# Mutating a nanobody against a Pseudomonas NIPSNAP family protein

The target is a NIPSNAP family protein from Pseudomonas: MITCHVRYAIDPYQLPAFESYSRQWIGVVTRMGGQHHGYFLPAEGANNIAYCLFSFANLAEYERYRKESELDEECIRLVAEATQQRFILSYERTFLRPVLD

The starting nanobody, numbered sequentially along its chain, is: QVKLEESGGGLVQAGRSLRLSCAASEHISSRTLMGWFRQAPGKERESVAVIALRNGRTSYADSVKGRFTISRDNAKKTLYLQMNSLKPEDTAVYYCAAFKFWGVEIYSWGQGTQVTVSS

Backbone model:
């Protein structure tokens, strides 16, 4: 199993938009065969940093998910909206081996 | 630097059709999304229709599904929006844009073209 960790720098004035985007991407990852562990939005401390964690069986399955996303109508809409609204300023992606038990 | 120019806007009666064009100043990579966005007075800009240049996949806002069709002529470097069965609610400035799927950057916006739909 491989876990994708994403650290987002977000626009703190657009947290509701990022939250809506996050809820929809949880659904995308799940229906494409991934296990989503959640989005984590600012609560205390920095007001502009959010995290996301999700897993696939291996990197090949993660790459399949990426390619399927480019063909998916919902994903295309989500990307168009996020790009137009600019609530994601930057991100950092890291692949990790999970220890869950 | 890619420049986008919209055309084909105007005043039209409800129920009629318009075709918008967006001309690109140079070739746009096949790894790009292109789309039409609109902004009505006092409202936020919203996505109308998007096409992935690599494979021709499209996405439409629910409010325009079945009425609007996005298409592209690669040879002419032109994006089209066919707008049928126009409604007064479609009144807005329409913008063309090009952007990446995996990224946070829009390459370019057009200047916009006004569409006004009268009762």
């Amino acid at each position: 199993m491989i876990t994708c960790h994403v650290r987002y720098a977000i626009d703190p004035y657009q947290l509701p938009a990022f939250e809506s985007y996050s809820r929809q991407w949880i659904g995308v990852v799940t229906r494409m065969g991934g296990q989503h562990h959640g989005y984590f939005l600012p609560a205390e401390g920095a007001n502009n940093i959010a995290y996301c964690l999700f897993s696939f069986a291996n990197l090949a399955e993660y790459e399949r998910y990426r390619k399927e996303s480019e063909l998916d109508e919902e994903c295309i809409r989500l990307v168009a909206e996020a790009t137009q609204q600019r609530f994601i300023l930057s991100y950092e992606r890291t692949f990790l081996r999970p220890v869950l038990d | 630097q890619v420049k986008l120019e919209e055309s084909g806007g105007g005043l039209v009666q409800a129920g009629r059709s318009l075709r918008l064009s967006c001309a690109a100043s140079e070739h746009i990579s096949s790894r790009t999304l292109m789309g039409w966005f609109r902004q009505a007075p006092g409202k936020e800009r919203e996505s109308v229709a998007v096409i992935a240049l690599r494979n021709g996949r499209t996405s439409y806002a629910d409010s325009v599904k079945g009425r609007f069709t996005i298409s592209r002529d690669n040879a002419k470097k032109t994006l089209y929006l066919q707008m049928n069965s126009l409604k007064p609610e479609d009144t807005a400035v329409y913008y063309c844009a090009a952007f990446k799927f995996w990224g946070v950057e829009i390459y370019s916006w057009g200047q916009g073209t006004q569409v006004t739909v009268s009762s």

All structures and all shifts in binding described here come from computation, and none from measurement.

1. How does the starting design respond to F101Y in CDR3? The calculation disfavors the mutation, so the start remains the running best. The binder's Phe101 lies against target residues Ser69, Glu70, Cys75, Ile76 and Val79. Tyrosine adds only a hydroxyl, which may be awkward to fit into this partly nonpolar site. That is an inference, since the variant cannot be placed reliably on the target.

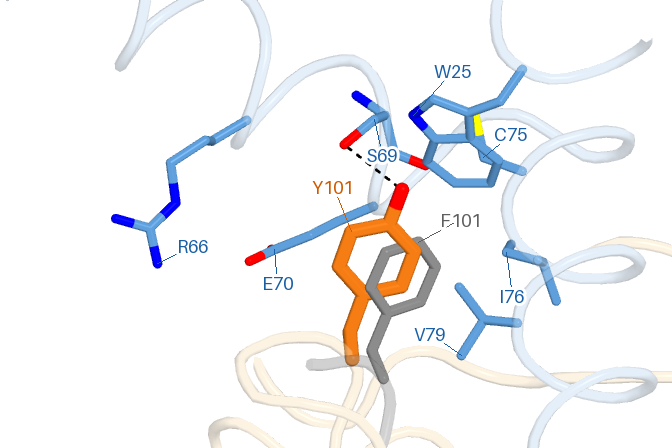
F101Y near target Trp25, Arg66, Ser69, Glu70, Cys75, Ile76 and Val79, with the old side chain gray, the new one orange and target residues blue. These views use one predicted model apiece and draw its polar contacts as dashes; only those that persist from model to model count as bonds in the text.

2. What comes of pairing N55S in CDR2 with Y107F in CDR3? The pair is favored and becomes the running best. The binder's Asn55 rests against target Leu71, which the shorter Ser55 only grazes, and neither aromatic residue at binder position 107 keeps a steady contact with the target. The contacts do not explain the gain, and this step alone cannot assign it to either mutation.

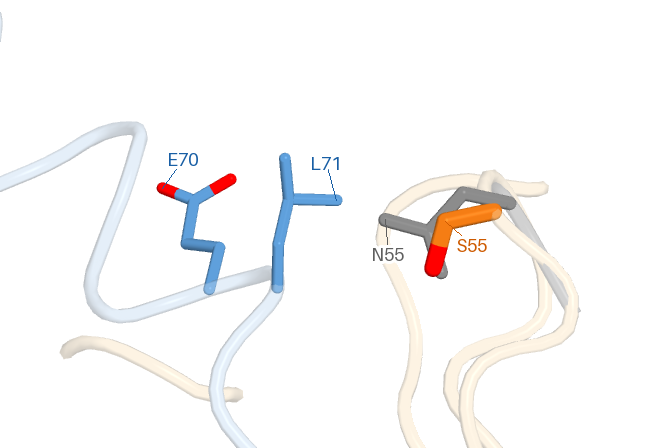
N55S beside target Glu70 and Leu71.

3. What happens when K100M and F101L are made together in CDR3? This variant is disfavored and set aside. Binder position 100 just brushes target Val79 as either lysine or methionine. Leu101 keeps most of the phenylalanine's partners but misses target Ile76. The binder's Trp102 gains contact with target Tyr65 and a backbone hydrogen bond to Arg93, but gives up its hydrogen bond to Glu70. Target Glu73 also loses its hydrogen bond from binder Ser59 and its salt bridge with binder Lys65, suggesting a wider shift in the interface.

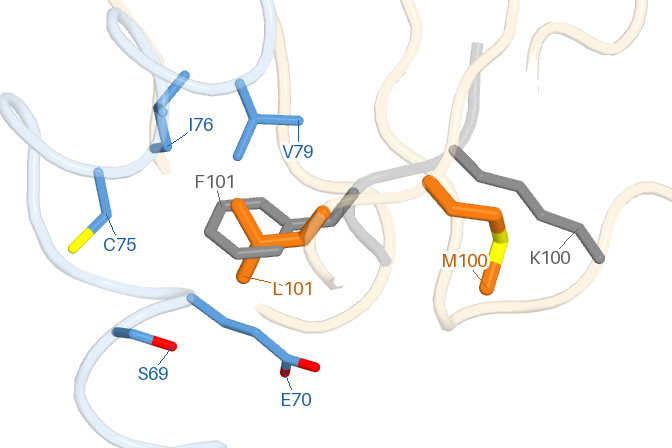
F101L and K100M with target Ser69, Glu70, Cys75, Ile76 and Val79.

4. How do the CDR1 mutations S29D and R31K fare? The calculation favors them, and both are carried forward. Neither position holds a steady target contact before or after, although the binder's Phe99 now reaches target Val79. An indirect effect on loop shape or overall charge is possible, but no direct interaction of either new side chain accounts for the result.

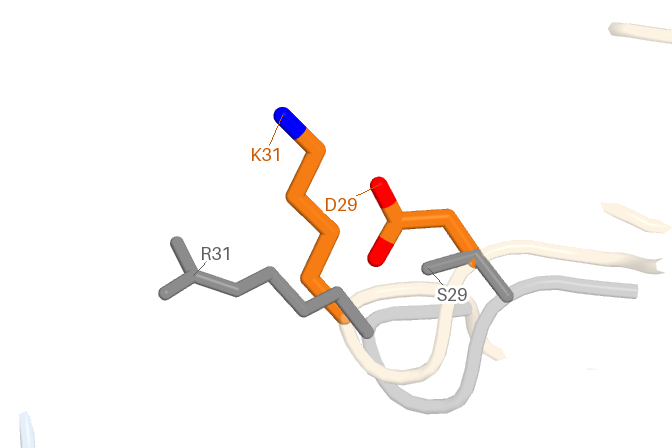
S29D and R31K, with no target residue near enough to draw.

5. What does the reversal S55N do? It is disfavored, so serine stays. The binder's Ser55 only skims target Glu70 and Leu71, whereas asparagine settles against Leu71. More contact therefore need not mean stronger predicted binding, perhaps because a polar amide gains little beside a leucine. This single mutation suggests that Ser55 contributes to the gain in step 2.

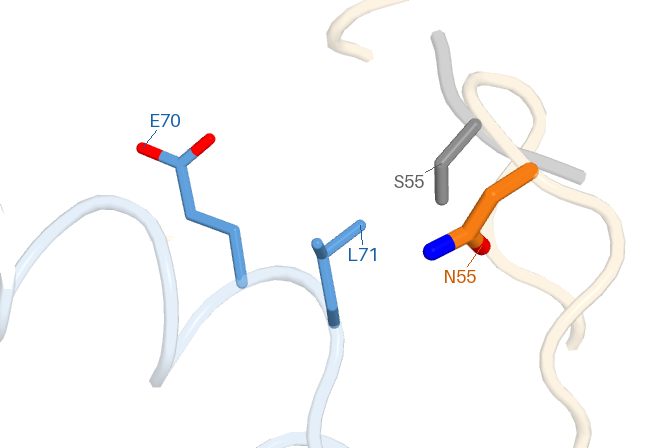
S55N next to target Glu70 and Leu71.

6. Where does R57S in CDR2 leave the design? The calculation is essentially indifferent, and the running best keeps Arg57. Both side chains lie against target Leu71, and serine also forms a hydrogen bond to that residue's backbone. Nearby, the binder's Ser59 picks up contact with target Arg77. A small polar residue can apparently stand in for arginine here, though the added contacts bring no clear advantage.

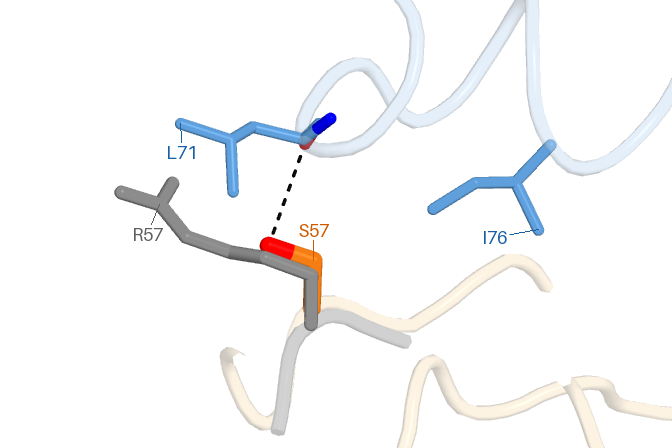
R57S with target Leu71 and Ile76.

7. What follows when K31R restores the original CDR1 arginine? The mutation is neither favored nor disfavored, and Lys31 is retained. Neither of these positively charged residues engages the target consistently. Since they appear interchangeable, Asp29 is the likelier source of the improvement in step 4.

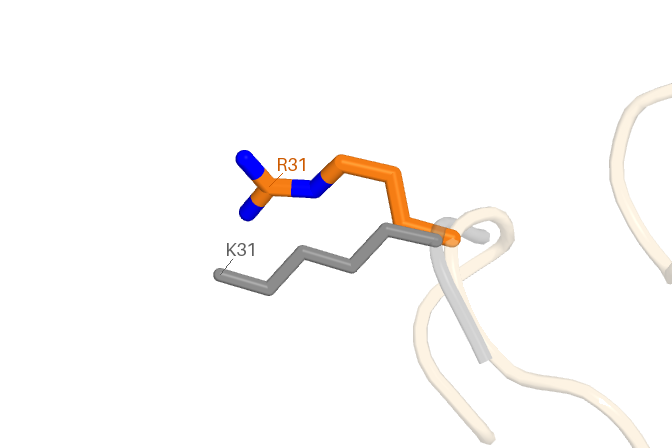
K31R, with no target residue close enough to be shown.

8. How does the calculation treat K100L in CDR3? Leucine is favored and joins the running best. Like the lysine it replaces, the binder's Leu100 has only marginal contact with target Val79, so the contacts offer no explanation. Removing a charge between the binder's Phe99 and Phe101 might suit this hydrophobic stretch of loop. Methionine also removes that charge in step 3, but F101L may mask any benefit there.

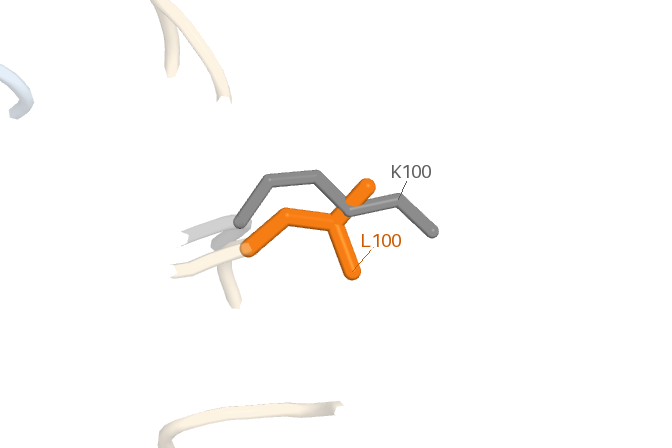
K100L, with no target residue within drawing range.

9. What is the effect of combining L100V with F101Y? The combination is strongly disfavored, and neither mutation is kept. The binder's Val100 loses even the faint contact with target Val79. Tyr101 retains the phenylalanine's partners and adds hydrogen bonds to the side chain and backbone of target Ser69, yet the neighboring binder residue Trp102 no longer lies against Ser69 and Glu70. The new bonds may come at the expense of tryptophan packing. Tyrosine alone is disfavored in step 1, but valine may share the cost here.

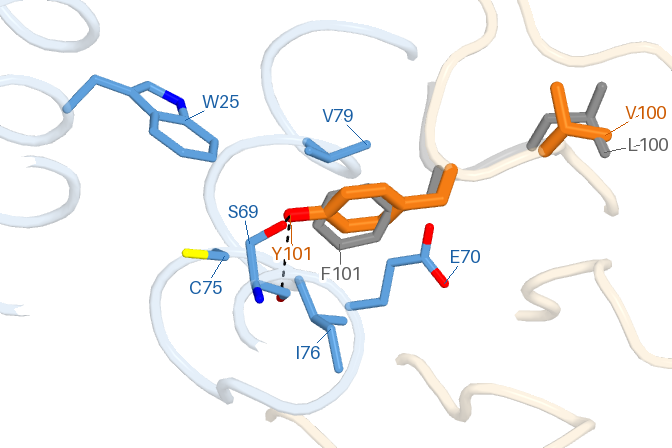
F101Y and L100V among target Trp25, Ser69, Glu70, Cys75, Ile76 and Val79.

10. What results from T58A in CDR2 together with I106L in CDR3? The calculation disfavors the pair, leaving the running best unchanged. Binder position 58 stays at the fringe of target Glu73 either way. The binder's Ile106 leans on target Gln84, whereas Leu106 finds no lasting partner, although binder Phe107 now meets target Thr83. The branching of isoleucine may fit this helix surface better, but the two mutations are not tested separately.

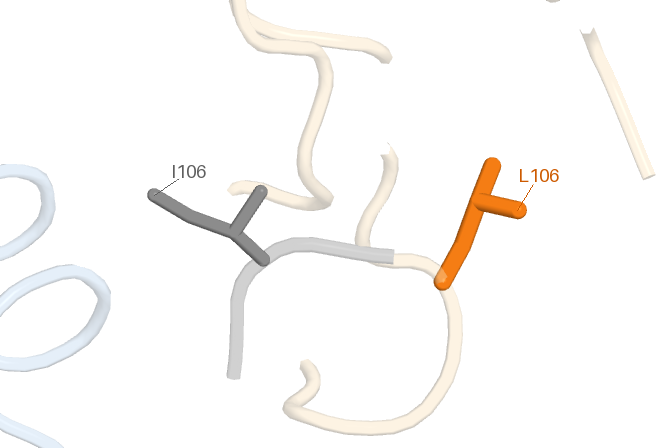
I106L, with the old binder laid onto the new pose and no target residue near enough to draw.

11. How does S55N fare now that the binder carries Leu100? It is strongly disfavored, and Ser55 is kept. As in step 5, asparagine presses against target Leu71 where serine makes only glancing contact. The preference for serine thus holds in two backgrounds, although the contacts do not show why the penalty is larger in this one.

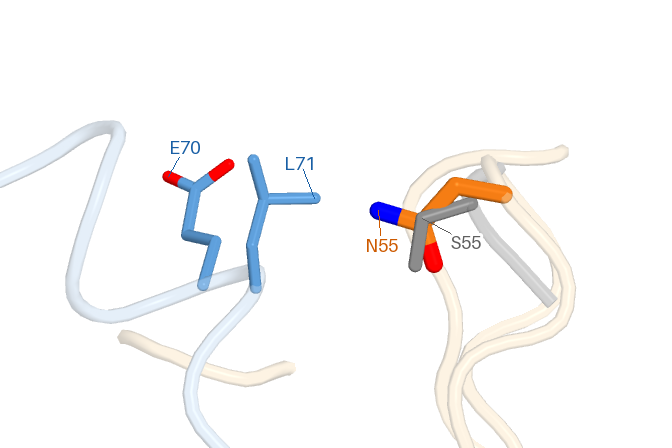
S55N alongside target Glu70 and Leu71.

12. What does the charge reversal R57D bring? The calculation disfavors it heavily, so arginine remains. In the running best, Arg57 lies along target Leu71 and donates a hydrogen bond to its backbone. Asp57 hardly reaches Leu71, and the binder's Ile106 also loses contact with target Gln84. Because serine is tolerated in step 6, shortness or loss of positive charge seems an insufficient explanation. More plausibly, a carboxylate cannot donate the hydrogen bond and is repelled by target Glu73 nearby.

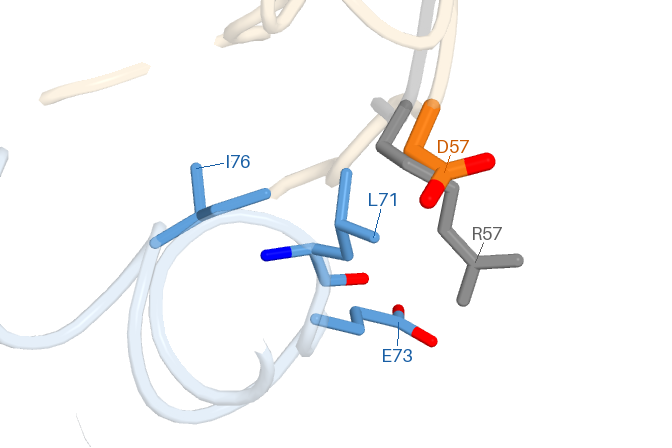
R57D with target Leu71, Glu73 and Ile76.

13. How does the design take S59N in CDR2 plus F101M in CDR3? This variant is disfavored by a wide margin and is dropped. The binder's Ser59 hydrogen-bonds to the backbone of target Glu73 and sits against Glu73, Ile76 and Arg77, while Asn59 keeps only Ile76. Met101 loses target Ile76, as leucine does in step 3, and the binder's Trp102 loses both its packing and its hydrogen bond with target Glu70. Either mutation could be costly, one by disturbing a close polar fit and the other by replacing a broad ring with a flexible chain.

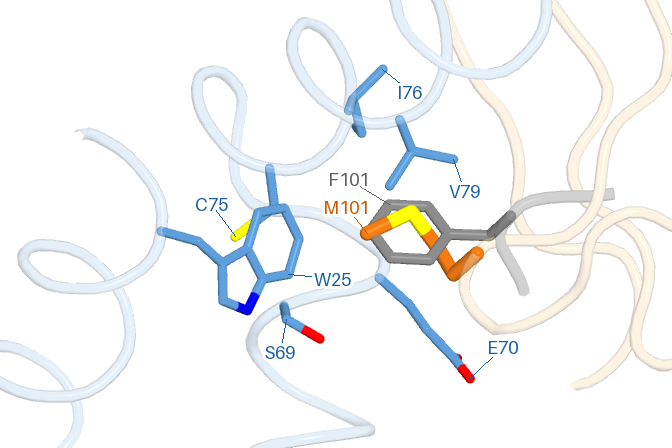
F101M surrounded by target Trp25, Ser69, Glu70, Cys75, Ile76 and Val79.

14. What happens with L33P in CDR1 and R54N in CDR2? Together they are strongly disfavored, and neither is adopted. In the running best, Leu33 only brushes target Ile76, and Arg54 only brushes target Glu70. The variant has no dependable modelled position on the target, so its contacts are unknown. Proline restricts the backbone and removes an amide hydrogen, which could distort the binder, but its effect cannot be separated from the loss of arginine.

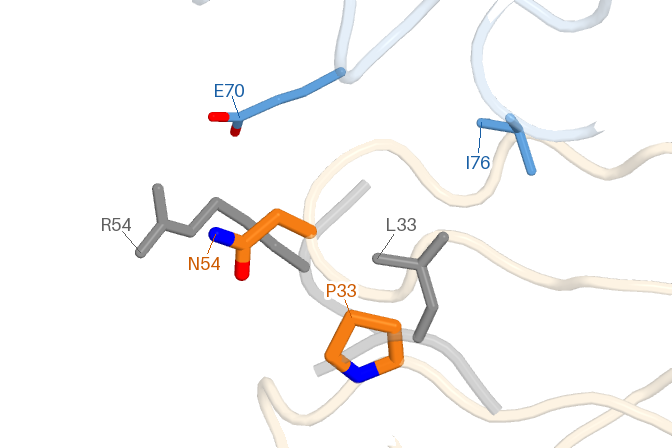
L33P and R54N near target Glu70 and Ile76, with the variant laid onto the earlier design's pose.

15. What does the calculation make of A52L in CDR2 with F101V in CDR3? It disfavors them sharply, and the running best stands. The binder's Ala52 has no regular target partner, while Phe101 spans the site from target Ser69 to Val79. No trustworthy arrangement emerges for the new complex. Valine is probably too small to replace the ring, though the extra bulk of Leu52 may also interfere.

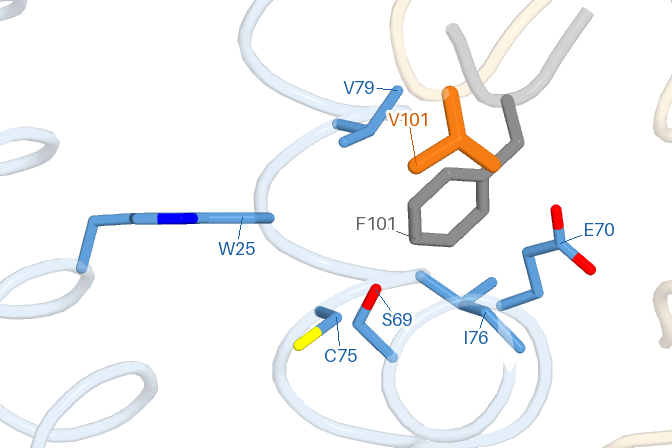
F101V with target Trp25, Ser69, Glu70, Cys75, Ile76 and Val79.

16. How does E105R in CDR3 turn out? The mutation is favored and enters the running best. The binder's Glu105 forms a salt bridge with target Arg86, whereas Arg105 merely grazes target Thr83. These contacts do not explain the gain. An exposed salt bridge can be worth little because water competes for both charges, which may be why this one is dispensable.

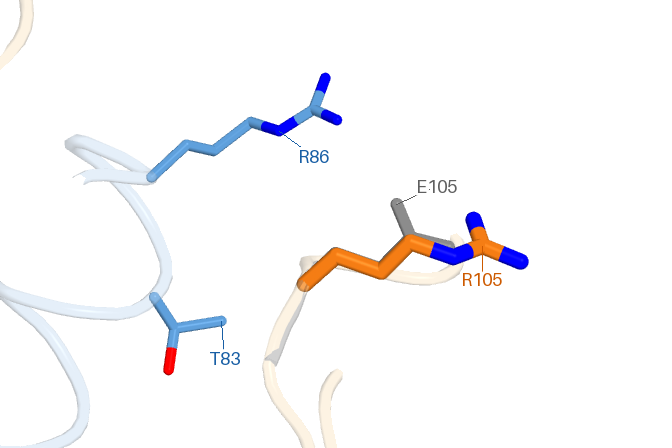
E105R beside target Thr83 and Arg86.

The overall best design carries S29D, R31K, N55S, K100L, E105R and Y107F. The calculation strongly favors it over the start and models its interface with confidence. Its sequence is: QVKLEESGGGLVQAGRSLRLSCAASEHIDSKTLMGWFRQAPGKERESVAVIALRSGRTSYADSVKGRFTISRDNAKKTLYLQMNSLKPEDTAVYYCAAFLFWGVRIFSWGQGTQVTVSS

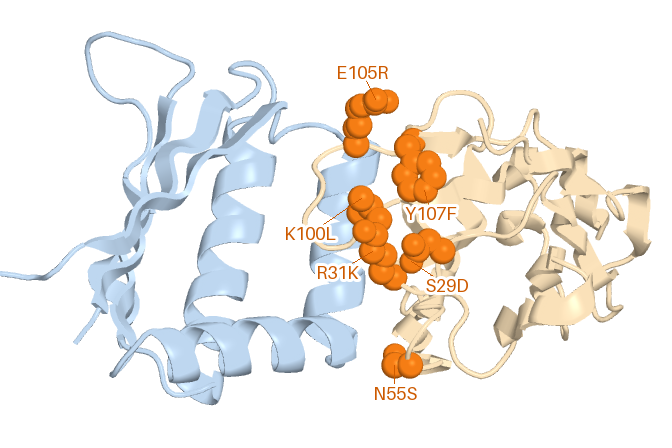
The whole final complex, with the target pale blue, the binder pale orange and the side chains that differ from the start as orange spheres.

Against this target, the predictions favor keeping an aromatic core in CDR3. The binder's Phe101 covers target Ser69, Glu70, Cys75, Ile76 and Val79, and its Phe99 covers Val79, Ala80 and Thr83. Binder Trp102 lies against target Trp25, Arg66, Ser69 and Glu70, with hydrogen bonds to Glu70 and, through its backbone, Tyr91. Around this core, binder Val50, Val104 and Ile106 meet target Ile76, Tyr91 and Thr83 respectively, while framework residues Phe37, Arg45 and Trp109 gather around target Gln84. Many of these positions are never varied, so their roles rest on modelled contacts alone.

In CDR2, the predictions favor serine over asparagine at position 55, and a hydrogen bond donor, arginine or serine, at 57 for the backbone of target Leu71. The best design also keeps the small Ser59 and the positive framework residue Lys65 facing target Glu73. At the edge of the interface or beyond it, binder Leu100, Arg105 and probably Asp29 improve predicted binding for reasons the contacts leave open.

The calculation argues against aspartate at binder position 57 and against replacing Phe101, since every variant with tyrosine, leucine, methionine or valine there is disfavored, although only tyrosine is tested alone. L33P, A52L, R54N, T58A, S59N, I106L and methionine or valine at 100 appear only in disfavored pairs, so they call for caution even though their individual effects are unknown.